User: What surface does this nanobody cover on its target, a DUF2917 domain-containing protein from Xanthomonas?

Target: MTVGDATAWRQSPLGSYRIEVTAWEARMSLWVDTPQIVDVRAGTVLLRFDNSCWSLETAHWHSDVALELTLRKYPGDHRPAQVVAMLNCRDRSAMVASSTVCTFAELEHTLDCFLSTGEPSPPR

Starting nanobody: QVQLVESGGGLVQAGGSLRLSCAASGSIFRFNSMGWYRQAPGKQRELVAVILRNFITDYADSVEGRSTISSDNAKNTVYLQLSSLKPEDTAVYYCNAARSRRGRPGEYDEYWGQGTQVTVSS

Folding the sequences together gives this model.
């Protein structure tokens, strides 16, 4: 599943941070877009996923440091199907599913724990 | 219908302080972000401060250290405290809110207030 054509999500509004995506094909025509976040001026990766099965579904910048991601983990049959993470790129902290706060270093584990509960996606 | 109503603007001397309020017609928890923008005559509207679900606050460089954004969830109101005001802060200040579209977490609707004038005299 790919993000739409809009490229505004690639870079933060003032350019301090950038989302890079490594796309790979997991099965026939099933693509995973594994994201990482880069501090543009430092040239360093702030956030990466050790498990490349985490895929970016959508991204939205609320400010130059505040990024909201919707993520899915291949093979995609988990409940919930998608998880929202709100990221503070300045502090390197995140809030998963509007409830659990963690650091960027803890994010992948926190996301994995959320999936293991089997909780269905809430209605919108 | 979402309504955002700003108040608290006015005339103040340089070095002074003001608190702007933005009252929402309903729960502010429905918004992914709320914030303040300003527009001075002849300039483009610029972000002043943003707050995301009491998790993230961020400020424009021009007001960093002189402003605080906060929310009162019981009153469905977001505040912008401005201090050490300068003539350069003179502008119309607009409240903004963003809400993800139902069933489409990557798409957002934005809502704007009508604005409140802040004038800083030297």
């Amino acid at each position: 599943m790919t993000v739409g054509d809009a490229t505004a999500w690639r870079q933060s509004p003032l350019g301090s941070y950038r989302i890079e995506v490594t796309a790979w094909e997991a099965r026939m025509s099933l693509w995973v877009d594994t994201p990482q976040i880069v501090d543009v001026r430092a040239g360093t990766v702030l956030l990466r996923f050790d498990n490349s099965c985490w895929s970016l579904e959508t991204a939205h910048w609320h400010s130059d440091v505040a990024l909201e991601l919707t993520l899915r983990k291949y093979p995609g049959d988990h409940r919930p199907a998608q998880v929202v993470a709100m990221l503070n790129c300045r502090d390197r902290s995140a809030m998963v599913a509007s409830s659990t706060v963690c650091t960027f270093a803890e994010l992948e584990h926190t996301l994995d724990c959320f999936l293991s509960t089997g909780e269905p996606s809430p209605p919108r | 219908q979402v309504q955002l109503v700003e108040s608290g603007g006015g005339l103040v001397q340089a070095g002074g302080s003001l608190r702007l309020s933005c009252a929402a017609s309903g729960s502010i928890f429905r918004f992914n972000s709320m914030g303040w923008y300003r527009q001075a005559p002849g300039k483009q509207r610029e972000l002043v401060a943003v707050i995301l679900r009491n998790f993230i606050t961020d400020y424009a460089d021009s007001v960093e250290g002189r402003s605080t954004i906060s929310s009162d969830n019981a009153k469905n109101t977001v505040y912008l405290q401005l201090s050490s005001l300068k003539p350069e802060d003179t502008a119309v200040y607009y409240c903004n809110a963003a809400r993800s579209r139902r069933g489409r977490p990557g798409e957002y609707d934005e809502y704007w207030g009508q604005g409140t004038q802040v004038t800083v005299s030297s």

Expert: It covers a sheet of strands and their adjoining loops. With each chain numbered sequentially, the target offers a nonpolar patch around Ala66, Met86, Met95 and Val101, and polar groups at His62, Ser63, Glu68 and Arg90. The binder's CDR2 loop supplies most of the interface, helped by CDR1 and CDR3. All structures and affinity outcomes here are predictions, with no measurements behind them.

User: What does p.Arg53Met/p.Thr57Leu do in the binder's CDR2?

Expert: Predicted affinity is far lower, so the start remains the running best. Originally, Arg53 rests against target Met95, and Thr57 makes a backbone hydrogen bond to target Arg90. Both substitutions replace polar side chains with greasy ones, but the variant cannot be placed reliably, leaving the cause unclear.

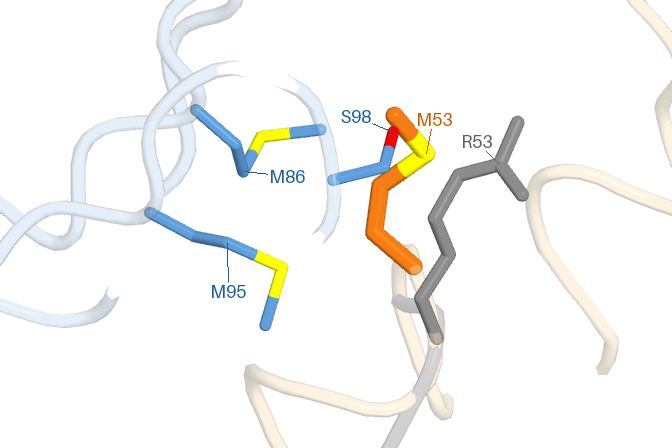
The p.Arg53Met site with target Met86, Met95 and Ser98, showing the old side chain in gray, the new in orange and target residues in blue. Here and below, any dashes link polar atoms that lie close in one sampled model; the text counts only contacts that most of the models share.

User: What about p.Asn32Arg/p.Leu52Thr/p.Ile56Val, across CDR1 and CDR2?

Expert: This round gives much lower predicted affinity and is dropped. In the running best, Asn32 hydrogen-bonds to target Glu68, while Leu52 and Ile56 both cover target Ala66 and Met86. Shortening both might leave that patch underfilled, though without a dependable pose no single substitution can be blamed.

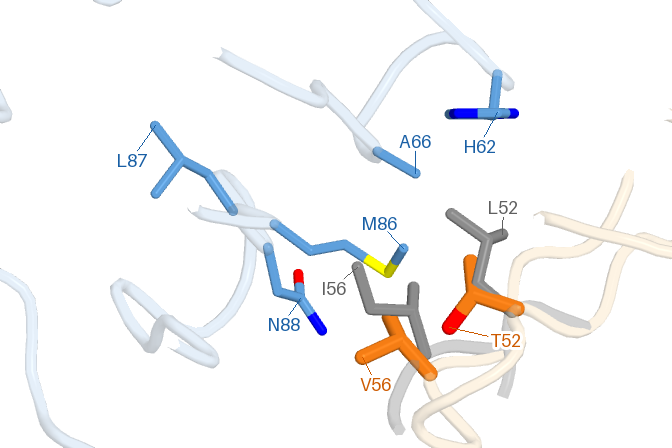
The p.Leu52Thr/p.Ile56Val pair, overlaid on the earlier pose, with target His62, Ala66 and Met86.

User: And p.Phe55Tyr/p.Arg102Gln?

Expert: Predicted affinity is far lower, and neither is kept. CDR2's Phe55 nestles among target Met86, Asn88, Ser93, Ala94, Met95 and Val101, whereas CDR3's Arg102 has no stable contact. The new arrangement is uncertain, but tyrosine's hydroxyl may be costly to bury in such largely nonpolar surroundings.

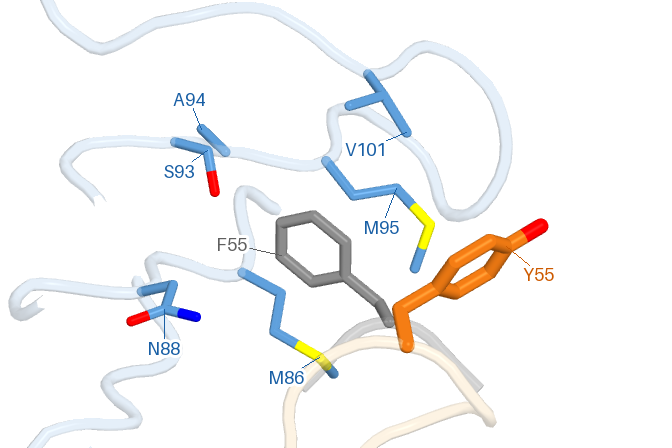
Substitution p.Phe55Tyr on the earlier pose, among target Met86, Met95 and Val101.

User: How does p.Leu52Arg/p.Gly106Ala fare?

Expert: It has much lower predicted affinity than the start. Leu52 lies against target His62, Ala66 and Met86, while Gly106 in CDR3 only grazes target Thr58. No trustworthy complex emerges; plausibly, a long, charged arginine fits poorly where leucine covers nonpolar atoms.

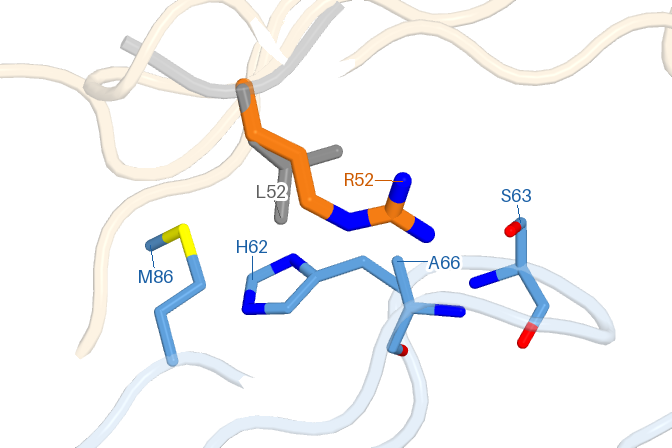
Substitution p.Leu52Arg on the earlier pose, beside target His62, Ala66 and Met86.

User: What happens with p.Arg53Ile/p.Thr57Lys/p.Gly103Trp?

Expert: Predicted affinity is lower, so the start stands. Ile53 loses arginine's contact with target Met95, and binder Phe55 gains target Leu87 but loses Val101. Lys57 retains the bond to target Arg90, as a backbone interaction can with a different side chain. In CDR3, Trp103 finds no lasting partner, just like the glycine it replaces. The altered packing may contribute, but the substitutions' effects cannot be separated.

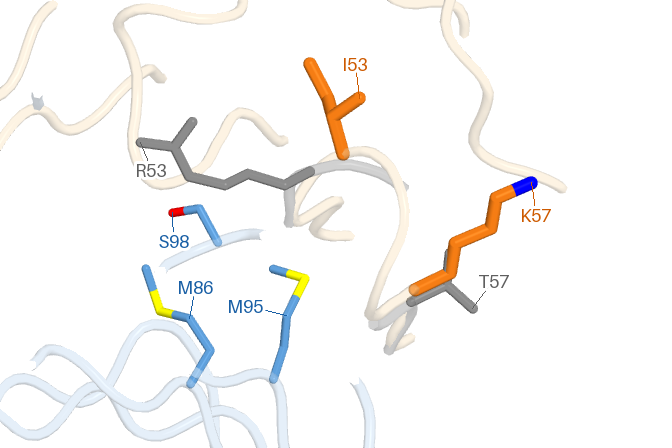
The p.Arg53Ile/p.Thr57Lys pair with target Met86, Met95 and Ser98.

User: What does p.Arg53Gln/p.Ile56Gln give?

Expert: Far lower predicted affinity, and both are set aside. Arg53 originally meets target Met95, and Ile56 sits on target Ala66, Met86 and Asn88. The glutamines' contacts cannot be assigned, though a polar amide at binder position 56 probably suits this partly nonpolar spot less than a branched hydrocarbon does.

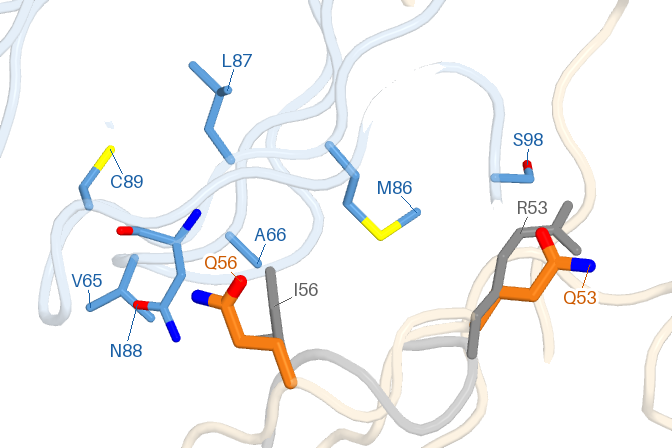
The p.Arg53Gln/p.Ile56Gln pair on the earlier pose, near target Ala66, Met86 and Asn88.

User: And p.Ser33Arg/p.Ile56Glu?

Expert: Against the running best, predicted affinity is much lower. CDR1's small Ser33 touches and hydrogen-bonds to target His62. The variant's placement is unresolved, but arginine could crowd that histidine, and glutamate would bring a charge to where Ile56 covers target Ala66 and Met86.

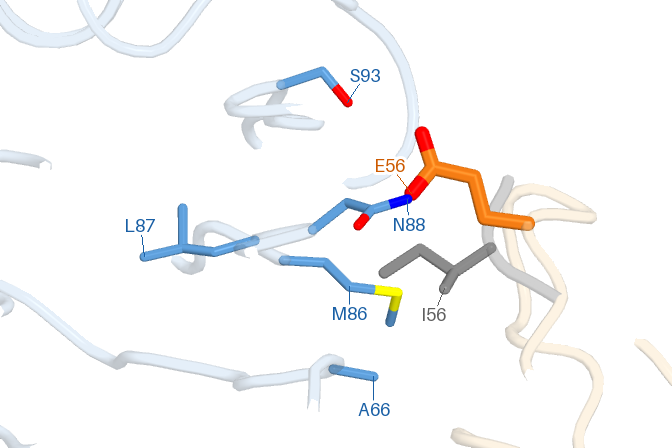
Substitution p.Ile56Glu on the earlier pose, facing target Ala66, Met86 and Asn88.

User: How about p.Arg53Met/p.Pro105Arg/p.Tyr108Arg?

Expert: Predicted affinity comes out far lower, leaving the start in place. Besides altering Arg53 next to target Met95, this round changes CDR3. There Pro105 skims the target, and Tyr108 leans on target His60, His62 and Glu68, hydrogen-bonding to the last. Arginine could in principle pair with that glutamate, yet no convincing pose appears. Losing the flat aromatic ring may be part of the cost.

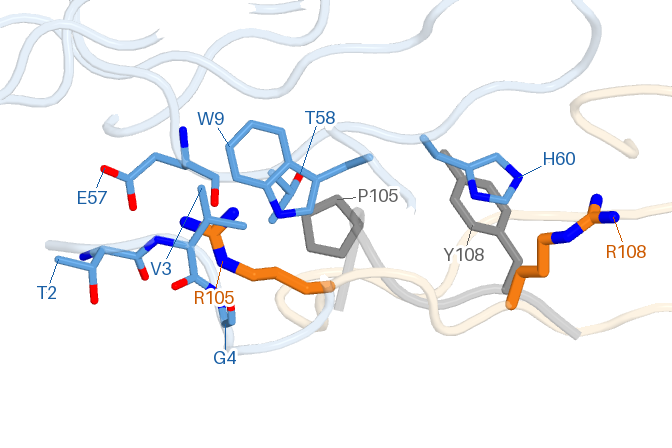
The p.Pro105Arg/p.Tyr108Arg pair on the earlier pose, with target Glu57, Thr58 and His60.

User: What comes of p.Asn32Arg/p.Ala98Val?

Expert: Predicted affinity is higher, and this becomes the running best. Where Asn32 offered a hydrogen bond to target Glu68, Arg32 forms a salt bridge and lies along both Glu68 and target His62. Val98 in CDR3 also reaches that histidine, where alanine had no steady contact. Charge pairing and fuller packing probably help, although neither substitution is tested alone. Binder Arg53 meanwhile loses target Met95, so that contact seems dispensable.

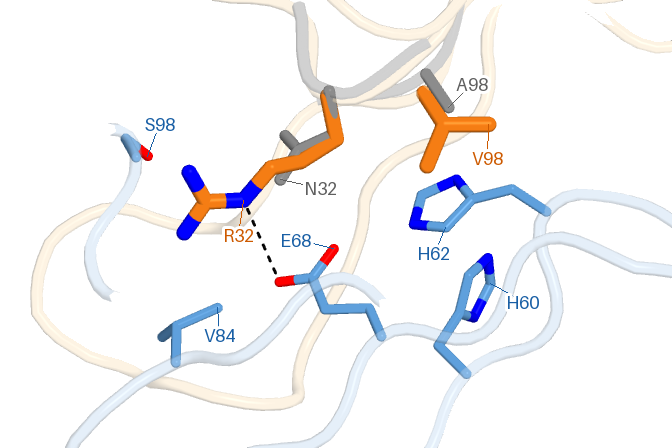
The p.Asn32Arg/p.Ala98Val pair with target His60, His62 and Glu68.

User: On that design, what does p.Phe55Leu/p.Pro105Thr/p.Tyr108Lys do?

Expert: It makes predicted affinity much lower and is discarded. In the running best, Phe55 covers the patch around target Met86 and Met95, Pro105 meets target Gln82, and Tyr108 engages target His60 and Glu68. The replacements have no reliable placement; removing both aromatic rings likely sacrifices broad packing surfaces.

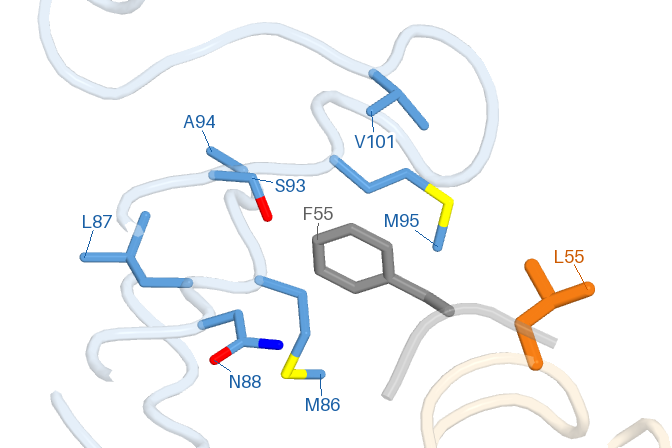
Substitution p.Phe55Leu on the earlier pose, among target Met86, Met95 and Val101.

User: And p.Phe55Tyr/p.Ile56Gly?

Expert: Predicted affinity is far lower, so neither carries forward. Glycine removes the side chain resting on target Ala66 and Asn88 and may loosen CDR2, while tyrosine adds a hydroxyl to the ring beside target Met86. Either could explain why no clear binding geometry emerges.

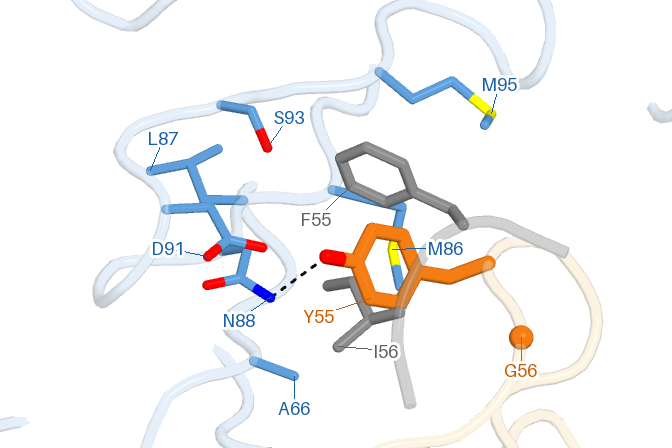
The p.Phe55Tyr/p.Ile56Gly pair with target Ala66, Met86, Asn88 and Met95.

User: What about p.Arg53Gly/p.Ile56Val/p.Glu110His?

Expert: This round yields higher predicted affinity, and all three join the running best. Val56 preserves isoleucine's packing against target Ala66 and Asn88. Gly53 brushes target Met86 and CDR3's His110 brushes target His60, where their predecessors had no persistent contact. Such light touches do not explain the gain.

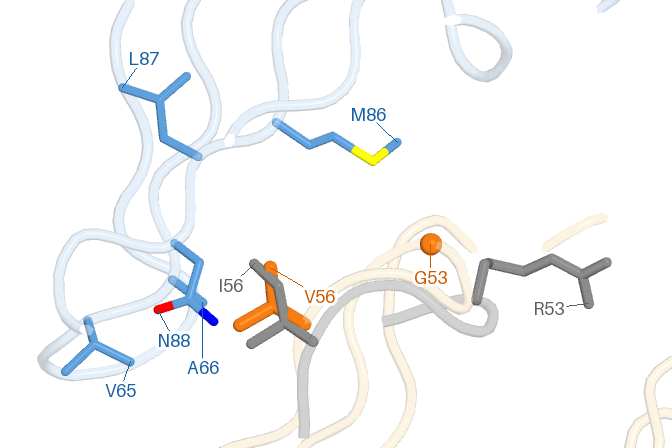
The p.Arg53Gly/p.Ile56Val pair with target Ala66, Met86 and Asn88.

User: How does p.Ile28Thr/p.Phe29Ser fare in CDR1?

Expert: Predicted affinity is essentially unchanged, and the running best stays as it is. Neither position holds onto the target before or after, which probably explains why smaller, polar side chains are tolerated.

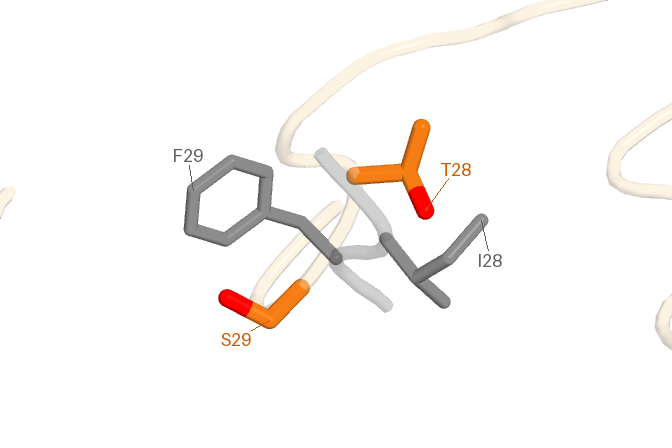
The p.Ile28Thr/p.Phe29Ser pair, with no target residue near enough to draw.

User: What happens with p.Arg32Ser/p.Asp58Ile?

Expert: Much lower predicted affinity rules the pair out. Arg32 pairs with target Glu68, while CDR2's Asp58 forms a salt bridge with target Arg90 and a hydrogen bond with target Ser63. The variant's pose is uncertain, but neutral replacements can make neither salt bridge, a likely reason for the loss.

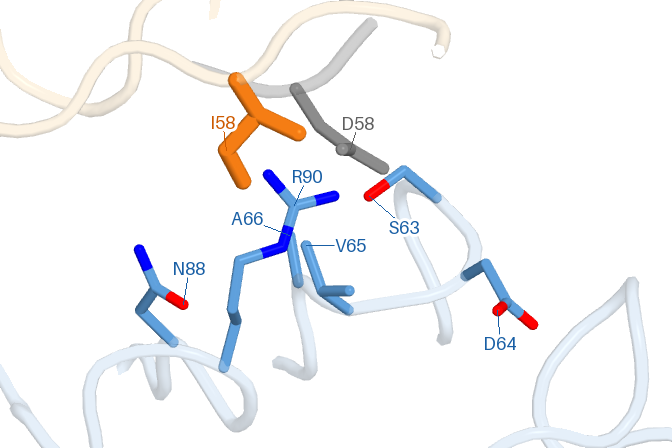
Substitution p.Asp58Ile beside target Ser63, Val65 and Arg90.

User: And p.Ser33Arg/p.Phe55Ser?

Expert: Predicted affinity is far lower than the running best's. Ser33 fits against target His62, and Phe55 spans the target's methionine patch. With no credible new pose, the inference is that arginine is too bulky for the first site, serine too small and polar for the second, or both.

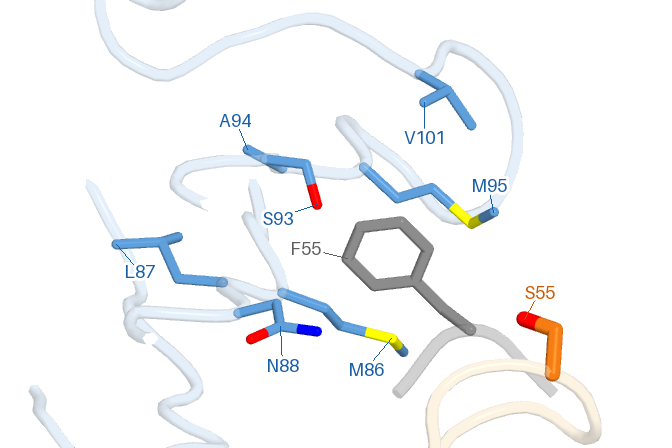
Substitution p.Phe55Ser on the earlier pose, with target Met86, Met95 and Val101.

User: What does p.Val50Ile/p.Leu52Ile/p.Phe55Leu give?

Expert: Predicted affinity is much lower, and the running best is retained. Within CDR2, Val50 lightly touches target His62 and Ser63, while Leu52 and Phe55 both press on target Met86. All three stay hydrophobic, yet the variant cannot be positioned with confidence, suggesting that shape matters as well as greasiness.

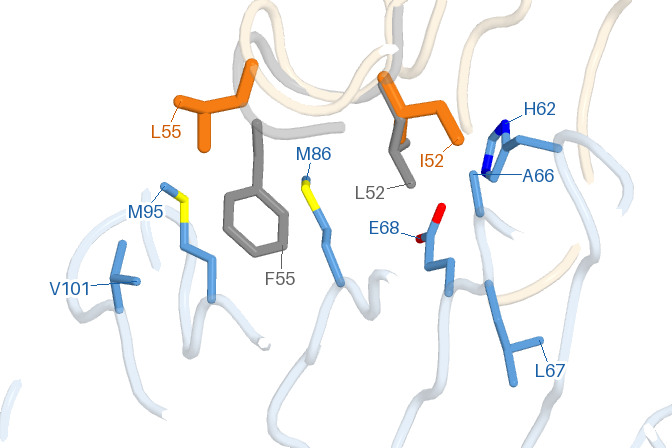
The p.Leu52Ile/p.Phe55Leu pair on the earlier pose, near target His62, Ala66, Met86 and Met95.

User: Which design is best overall?

Expert: The one carrying p.Asn32Arg/p.Arg53Gly/p.Ile56Val/p.Ala98Val/p.Glu110His. Its predicted affinity is far higher than the start's, and its interface is modelled with confidence.

Final nanobody: QVQLVESGGGLVQAGGSLRLSCAASGSIFRFRSMGWYRQAPGKQRELVAVILGNFVTDYADSVEGRSTISSDNAKNTVYLQLSSLKPEDTAVYYCNAVRSRRGRPGEYDHYWGQGTQVTVSS

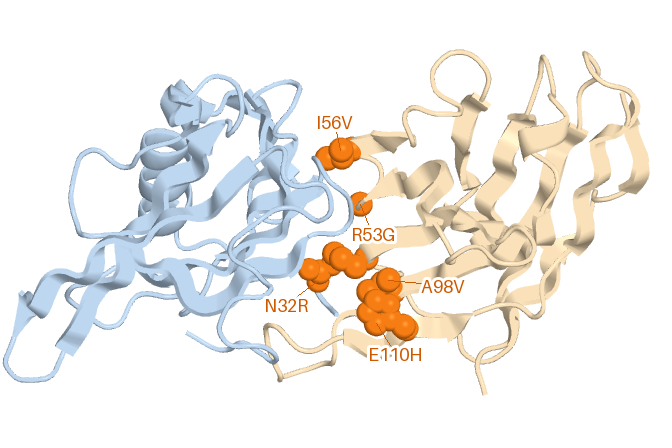
The whole final complex, with the target pale blue, the binder pale orange and side chains that differ from the start as orange spheres.

User: So what does this target want from a binder?

Expert: The predictions favor a closely fitted, hydrophobic CDR2: Phe55 over target Met86, Met95 and Val101, Leu52 against target His62 and Ala66, and a branched valine or isoleucine at position 56. Around that core they favor complementary charges, with binder Arg32 at target Glu68 and binder Asp58 at target Arg90, which also takes a backbone bond from binder position 57. Target His62 is best served by small, polar Ser33 and compact Val98, and target His60 and Glu68 by aromatic Tyr108.

Binder positions 28 and 29 tolerate change, and position 53 can do without a side chain. The predictions discourage replacing the binder's Phe55, Leu52 or Tyr108, putting polar residues or glycine at 56, crowding position 33, or removing the salt bridges. Because every round combines substitutions, these preferences for individual positions remain inferences.